User: My target is an RNA polymerase sigma-70 region 4 domain-containing protein from Bacillaceae, possibly just one domain of it. How does my starting nanobody sit on it?

Target: MTALEMLVKQTEYEVKTLDMILRLKRERKSLEDIAKEVGVSTTEVRIARPKGLERAKERLERYKRGLN

Starting nanobody: QVQLQESGGGLVQAGGSLRLSCAASGRDFSTYTMGWFRQAPGKEREFVAAVGRFPGPTYNADSVKGRFTISRDNAKNTVSLQMNSLKPEDTAVYYCAASSFPPANVDDAAYWGQGTQVTVSS

Structure prediction before any mutation:
């Protein structure tokens, strides 16, 4: 696995994880329930924001362009 | 803003094992991607392993795949590197690194530790 391929995979996982957290927050589940379901800390659930997801998606697209 | 201190380096015989630890201080350790890099004499610093801010996948350089395992403990603000089946080629200074995004190479890391020496004798 190349370094760029690893960046893409890791960033895809970050985007997926943030998207799942934010979707569950929109469904008004508790921080504890979201943390348990997603497998992250309650701190990660609390600090997740739509702007953070947007920035992660922008990084992912930039890394993918580097793959060709 | 983040300070990193490696420990656990030393001299070990080929085939042996060693566990490196990196203690982080500063704000929001849990939000950083953590990694290990190494630099052998006369060589460029190279990526070894990384773990993202979220639990799940870890990433290893091909040269250490199956032998080294990175892990993190956000409650203790530590990241560890378990090194098994060590070879003389693993001899290097090992650096802990932190970044807001995956630290796939040295240019991506925002913070570095001072390094810990690992020497593998045959």
């Amino acid at each position: 696995m190349t370094a760029l391929e690893m960046l893409v995979k890791q960033t895809e996982y970050e985007v997926k994880t943030l998207d799942m957290i934010l979707r569950l927050k929109r469904e008004r589940k508790s921080l504890e329930d979201i943390a348990k379901e997603v497998g992250v800390s309650t701190t990660e659930v609390r600090i997740a924001r739509p702007k953070g997801l947007e920035r992660a998606k922008e990084r992912l697209e930039r890394y993918k362009r580097g793959l060709n | 803003q983040v300070q990193l201190q490696e420990s656990g380096g030393g001299l070990v015989q080929a085939g042996g094992s060693l566990r490196l630890s990196c203690a982080a201080s500063g704000r929001d350790f849990s939000t950083y991607t953590m990694g290990w890099f190494r630099q052998a004499p006369g060589k460029e610093r190279e990526f070894v392993a990384a773990v993202g801010r979220f639990p799940g996948p870890t990433y290893n350089a091909d040269s250490v795949k199956g032998r080294f395992t990175i892990s993190r403990d956000n409650a203790k603000n530590t990241v560890s590197l378990q090194m098994n089946s060590l070879k003389p080629e693993d001899t290097a200074v090992y650096y802990c690194a932190a970044s807001s995004f995956p630290p796939a190479n040295v240019d991506d890391a925002a913070y570095w530790g001072q390094g810990t020496q690992v020497t593998v004798s045959s």

Expert: CDR2 supplies much of the interface. Binder F54 lies against target E14, T17, L18, V40 and E44, and binder R53 forms salt bridges with both glutamates. Binder P55 and P57 meet target Y13, while binder Y59 covers target M6, K9 and Q10. CDR3 reaches target A3, L7, Q10 and R59, and the framework touches target M1 and M6.

All structures and binding effects here are computed, not measured. Numbering is sequential along each chain, with no antibody scheme. Swaps are always in the binder, and each trial is compared with the parent, the best design so far.

User: What happens with T33->N, P57->W and F101->Y?

Expert: T33 in CDR1 grazes target Q10, P57 rests on target Y13, and F101 in CDR3 lies against target R59. Computed binding goes down. No reliable pose emerges, so the cause is unclear.

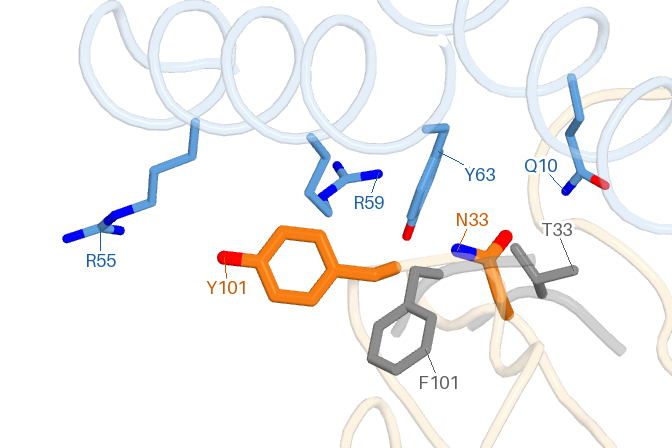
F101->Y and T33->N near target Q10 and R59, with old side chains gray, new ones orange and target residues blue. The close-ups each come from a single predicted structure, whose polar contacts are dashed; the discussion ignores those that don't recur across predictions.

User: And F54->N, S100->E and P102->V?

Expert: F54 covers the patch around target L18, S100 skims target R59, and P102 contacts target L7 and Q10. This is a poorer predicted binder, with no dependable placement. Losing the phenyl ring may cost packing, though the trial does not isolate that swap.

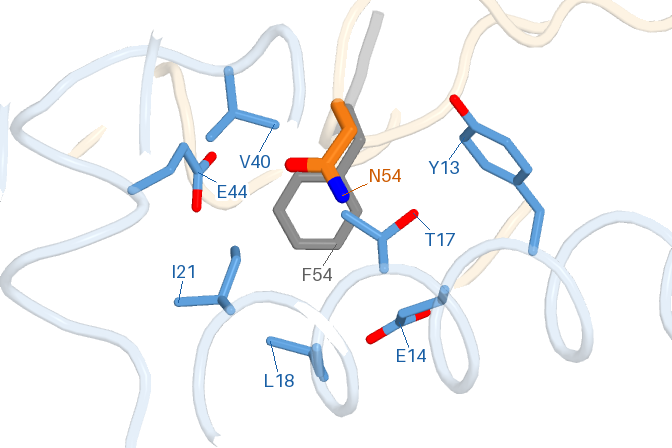
F54->N laid onto the parent's pose, near target T17, L18 and V40.

User: What about P102->D alone?

Expert: This CDR3 proline sits against target L7 and Q10. The variant is far more likely to bind, by the model, and becomes the parent. D102 has no steady partner, but binder N60 gains a backbone hydrogen bond with target M1, binder P103 meets target R55, and binder D108 forms a salt bridge with target R62. The benefit seems indirect, perhaps from the loop settling differently.

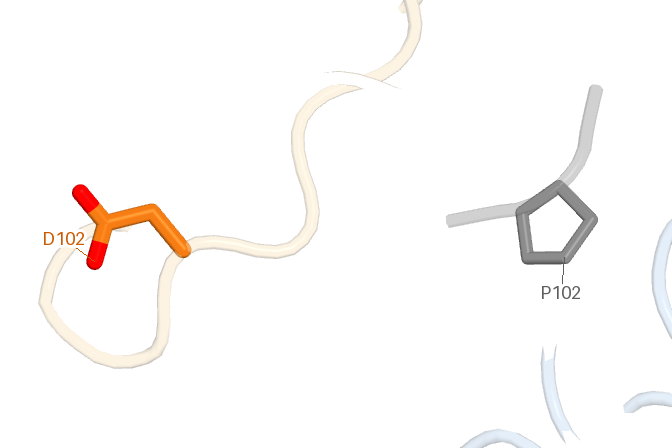
P102->D, with the old binder laid onto the new pose and no target residue close enough to draw.

User: How does A104->V fare?

Expert: A104 in CDR3 only brushes target R55. Computed binding goes down sharply. Valine finds no lasting contact, and the interactions just gained by binder N60, P103 and D108 disappear. Its branched side chain may disturb the loop's shape.

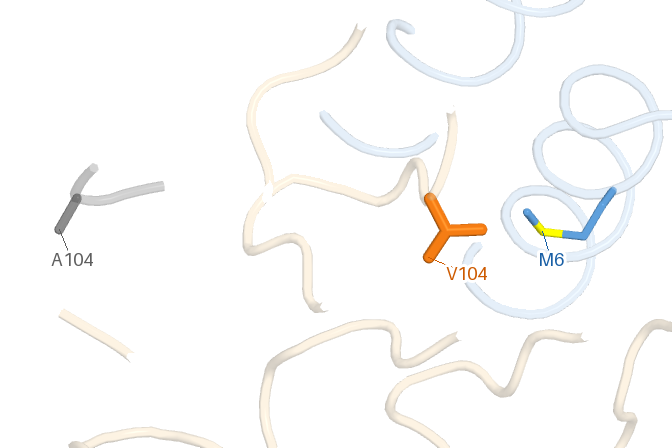
A104->V near target M6, with the old binder laid onto the new pose.

User: What do T33->S, F54->L and P55->T do?

Expert: T33 leans on target Q10, F54 fills its patch and touches target Y13, and P55 makes a backbone hydrogen bond to that tyrosine. The result is a much poorer predicted binder without a credible pose. The CDR2 tip may need its ring, its rigid proline or both.

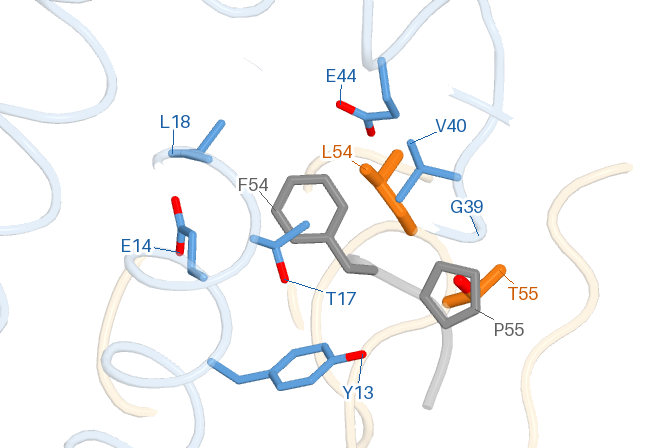
F54->L and P55->T laid onto the parent's pose, near target Y13, L18 and V40.

User: And Y59->R, P103->S and A104->V?

Expert: Y59 spans target M1, M6, K9 and Q10. P103 has packing and a backbone hydrogen bond with target R55, which A104 grazes. By the model, this design is far less likely to bind, and its placement is uncertain. A104->V is harmful alone and could account for that.

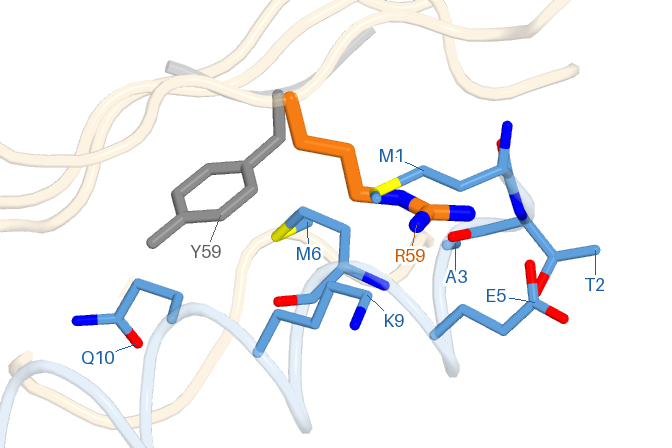
Y59->R laid onto the parent's pose, near target M6, K9 and Q10.

User: What about G52->P, F54->L and F101->L?

Expert: G52 in CDR2 lightly touches target Q10, F54 covers the patch around target L18, and F101 meets target R59. Computed binding goes down steeply, leaving no trustworthy pose. Proline may strain the loop, and leucines lack the flat faces of the rings they replace.

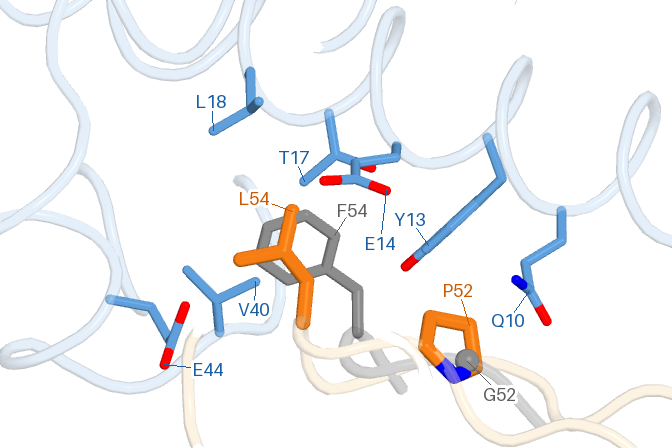
F54->L and G52->P near target Q10, E14 and L18.

User: How about Y59->P, F101->L and P103->N?

Expert: Y59 lies across target M1, M6, K9 and Q10, while F101 and P103 rest on target R59 and R55 respectively. This is a far poorer predicted binder with no settled pose, possibly because CDR2 and CDR3 lose support together.

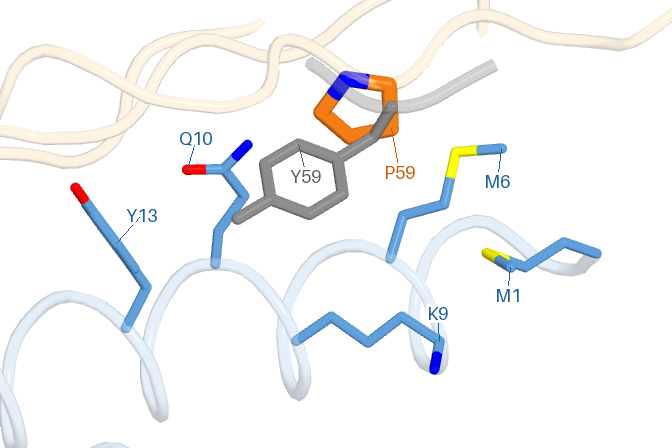
Y59->P near target M6, K9 and Q10.

User: What comes of F54->A, Y59->S and F101->Y?

Expert: The old rings sit at target L18, M6 and R59 respectively. The design is much less likely to bind, by the model, and cannot be placed reliably. Alanine and serine are probably too small to cover the same surface.

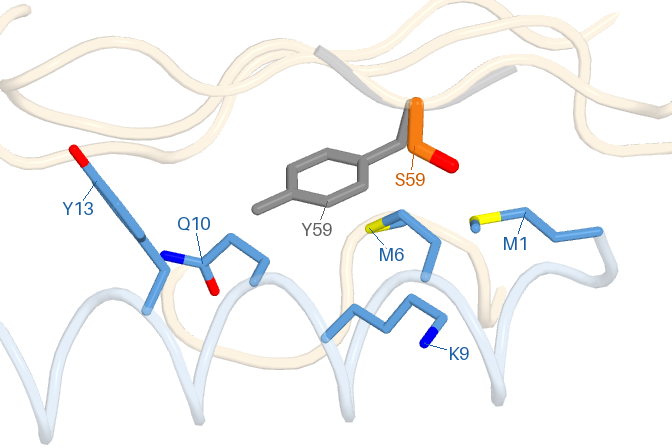
Y59->S laid onto the parent's pose, near target M6, K9 and Q10.

User: And Y59->Q by itself?

Expert: The tyrosine contacts target M1, M6, K9 and Q10. Computed binding goes down a long way, with no convincing pose. This trial shows that the position matters, and glutamine may lack the reach or bulk it needs.

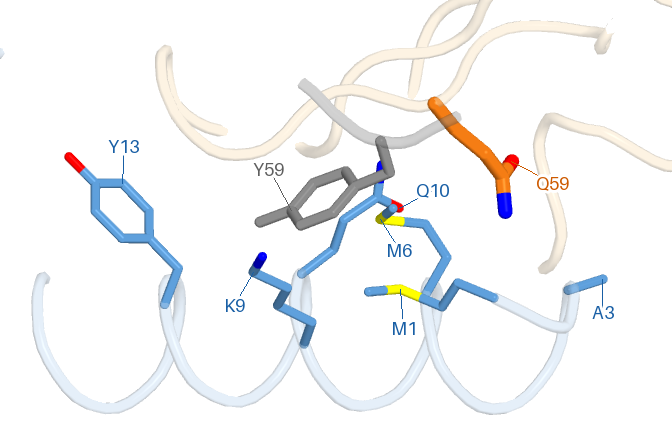
Y59->Q near target M1, M6, K9 and Q10.

User: What happens with S99->I, D102->P and P103->S?

Expert: In CDR3, S99 and D102 have no steady partners, while P103 holds target R55. This is a better predicted binder, and all three swaps carry forward. I99 meets target L7, P102 lies against target R59 and R62 with a backbone hydrogen bond to the latter, and S103 skims target L7, R62 and Y63. Binder F101 trades target R59 for a backbone hydrogen bond to target Y63, and binder D108 loses its salt bridge. Isoleucine against leucine plausibly adds hydrophobic packing, and proline's return suggests that its value depends on its neighbours.

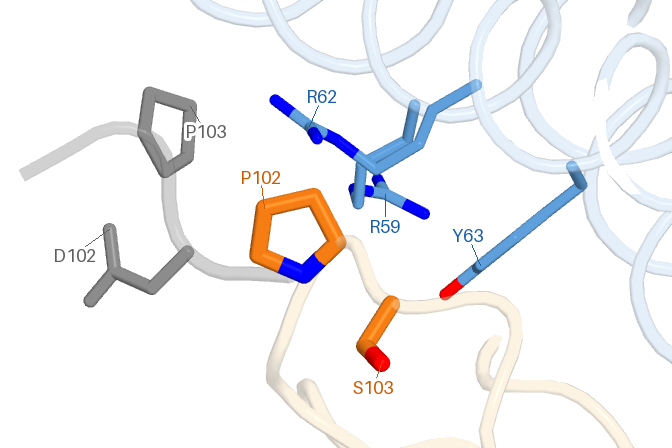
P103->S and D102->P near target R59, R62 and Y63, with the old binder laid onto the new pose.

User: What about S30->D, R53->P and P102->S?

Expert: S30 in CDR1 grazes target E44, R53 pairs with target E14 and E44, and P102 contacts target R59 and R62. Computed binding goes down heavily, and no clear pose remains. Removing a positive charge and adding a negative one beside glutamates is a likely contributor.

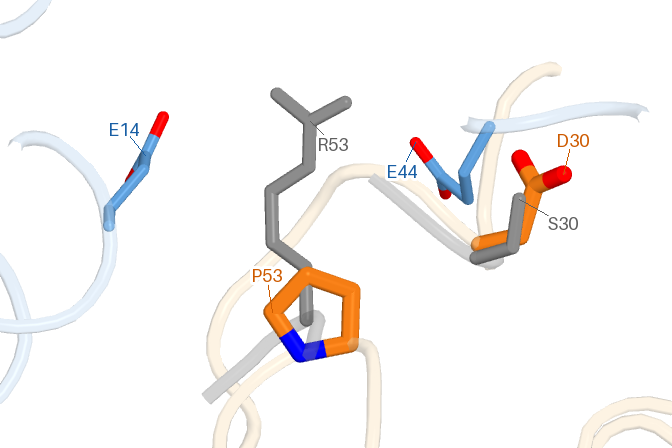
R53->P and S30->D laid onto the parent's pose, near target E14 and E44.

User: And R53->K, I99->Y and F101->Y?

Expert: R53 bridges target E14 and E44, I99 touches target L7, and F101 has its backbone bond to target Y63. The variant is a much poorer predicted binder, with its placement unresolved. Keeping the charge is not enough in this combination: lysine may pair less well, or either tyrosine may fit badly.

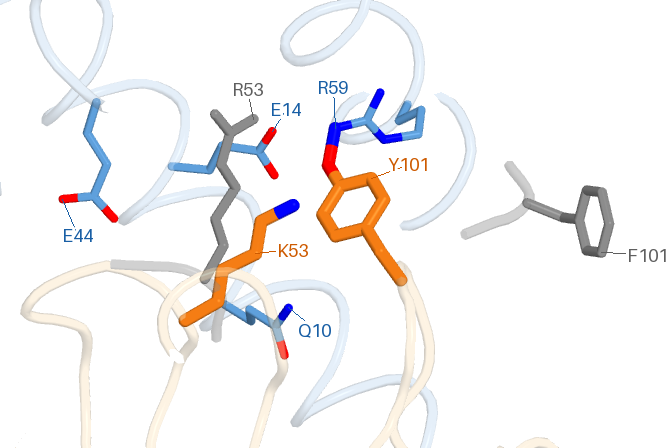
R53->K and F101->Y near target E14, E44 and R59.

User: What do A50->M, Y59->R and S100->G do?

Expert: A50 in CDR2 touches target M6, Y59 spans target M1, M6, K9 and Q10, and S100 has no stable contact. By the model, this design is more likely to bind, so it becomes the parent.

M50 reaches target M6, L7 and Q10. Binder R59 lies along target M6 and K9 and hydrogen-bonds to target Q10, while G100 brushes target R59 and Y63. Binder F54 exchanges target Y13 for I21, binder P57 gains a backbone hydrogen bond to target Q10 as binder T33 lets go of it, and binder P102 adds target E58. Methionine may fill spare room, and arginine seems long enough to stand in for tyrosine, but no swap can be credited alone.

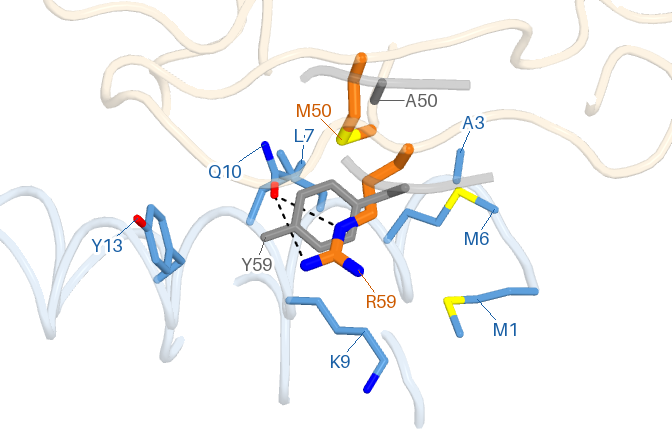
Y59->R and A50->M near target M6, L7, K9 and Q10.

User: How about S30->V, P102->H and A109->F?

Expert: S30 skims target I47, P102 rests on target E58, R59 and R62, and A109 in CDR3 grazes target Y63. Computed binding goes down sharply. V30 still skims target I47, but neither new ring finds a steady partner. Binder F54 loses target I21, and binder F101 loses its bond to target Y63. The added bulk may displace CDR3.

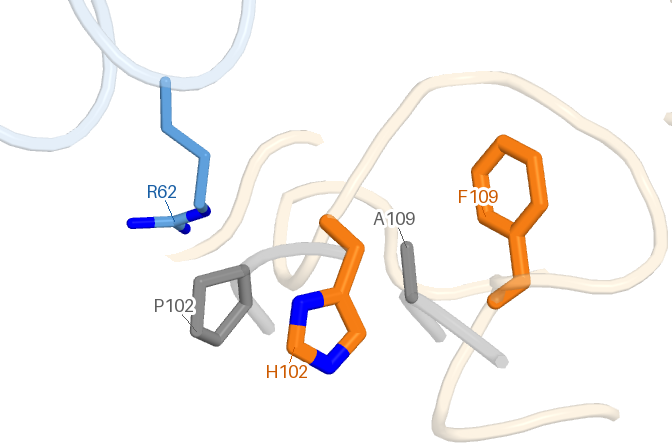
P102->H and A109->F near target R62, with the old binder laid onto the new pose.

User: And F54->S alone?

Expert: F54 contacts target E14, T17, L18, I21, V40 and E44. The design is far less likely to bind, by the model, and has no reliable pose. A small polar serine presumably cannot cover this patch's hydrophobic centre.

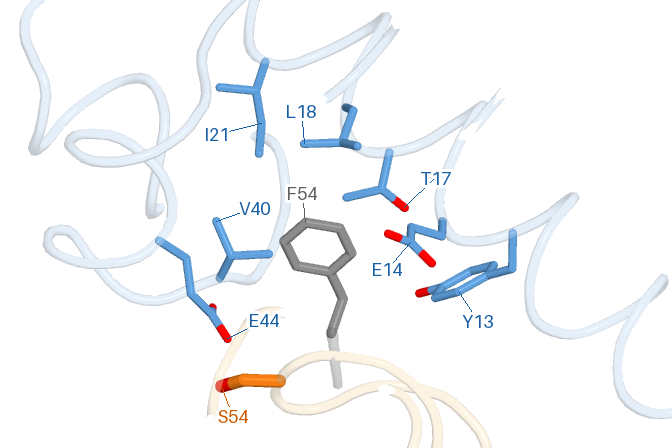
F54->S laid onto the parent's pose, near target L18, I21 and V40.

User: What does F101->R do?

Expert: F101 makes a backbone hydrogen bond to target Y63. The swap gives a far poorer predicted binder. Arginine only grazes that tyrosine. Binder V106 gains target L4, but binder F54 loses target I21, binder R59 its bond to target Q10, and binder P102 its contact with target E58. The ring may help shape CDR3, or arginine may be repelled by the nearby target arginines.

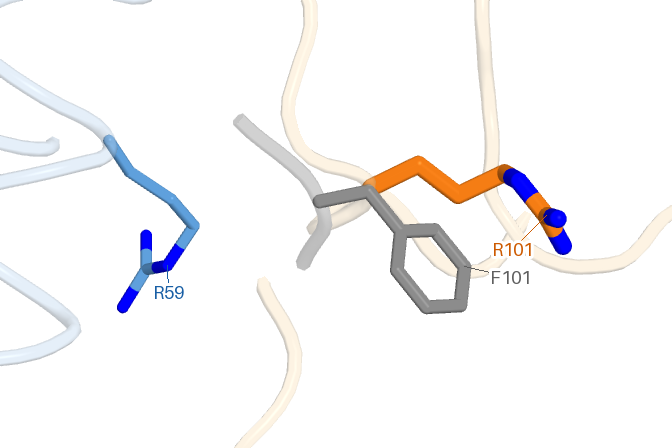
F101->R near target R59.

User: What about G56->T?

Expert: G56 in CDR2 lightly touches target Y13. Computed binding goes down greatly. Threonine touches it just as lightly, and binder F54 gains contact with it, but binder P55 loses its backbone bond there. Binder F101 also loses its bond to target Y63, and binder P102 leaves target E58. Glycine may permit a turn that threonine resists.

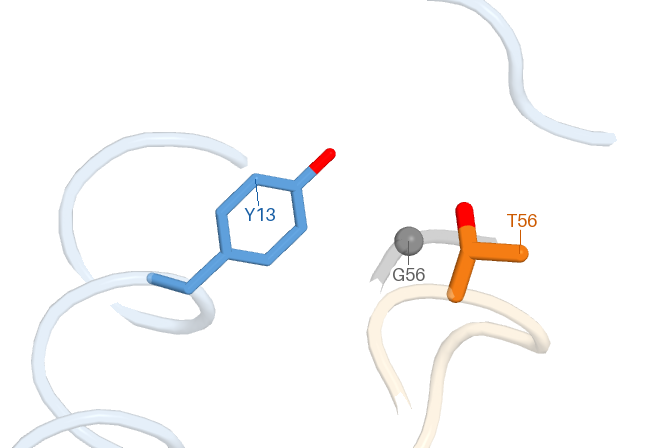
G56->T near target Y13.

User: Which design is best overall?

Expert: The best carries A50->M, Y59->R, S99->I, S100->G and P103->S, with binder position 102 back at proline. It is a far better predicted binder than the start, and its interface is modelled with confidence.

Its sequence is: QVQLQESGGGLVQAGGSLRLSCAASGRDFSTYTMGWFRQAPGKEREFVAMVGRFPGPTRNADSVKGRFTISRDNAKNTVSLQMNSLKPEDTAVYYCAAIGFPSANVDDAAYWGQGTQVTVSS

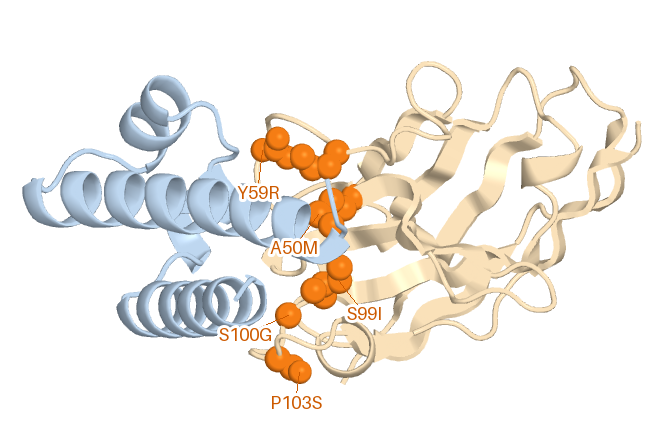
The whole final complex, with the target pale blue, the binder pale orange and side chains that differ from the start as orange spheres.

User: What does this target want from a binder?

Expert: In CDR2, the predictions favor the aromatic F54 over target L18, I21 and V40, beside the positive R53 at target E14. They favor keeping the binder's P55, G56 and P57 turn against target Y13. Around target M6, K9 and Q10, they favor a long side chain at binder position 59, either tyrosine or, in the company of binder M50 and G100, arginine.

In CDR3, they favor the hydrophobic I99 on target L7, F101 by target Y63, and the compact P102 against target E58, R59 and R62. Several of these preferences rest on combined swaps.

They disfavor serine at binder position 54, glutamine at 59, arginine at 101, threonine at 56 and valine at 104. Binder G56 and A104 are best left small, even though they hardly touch the target.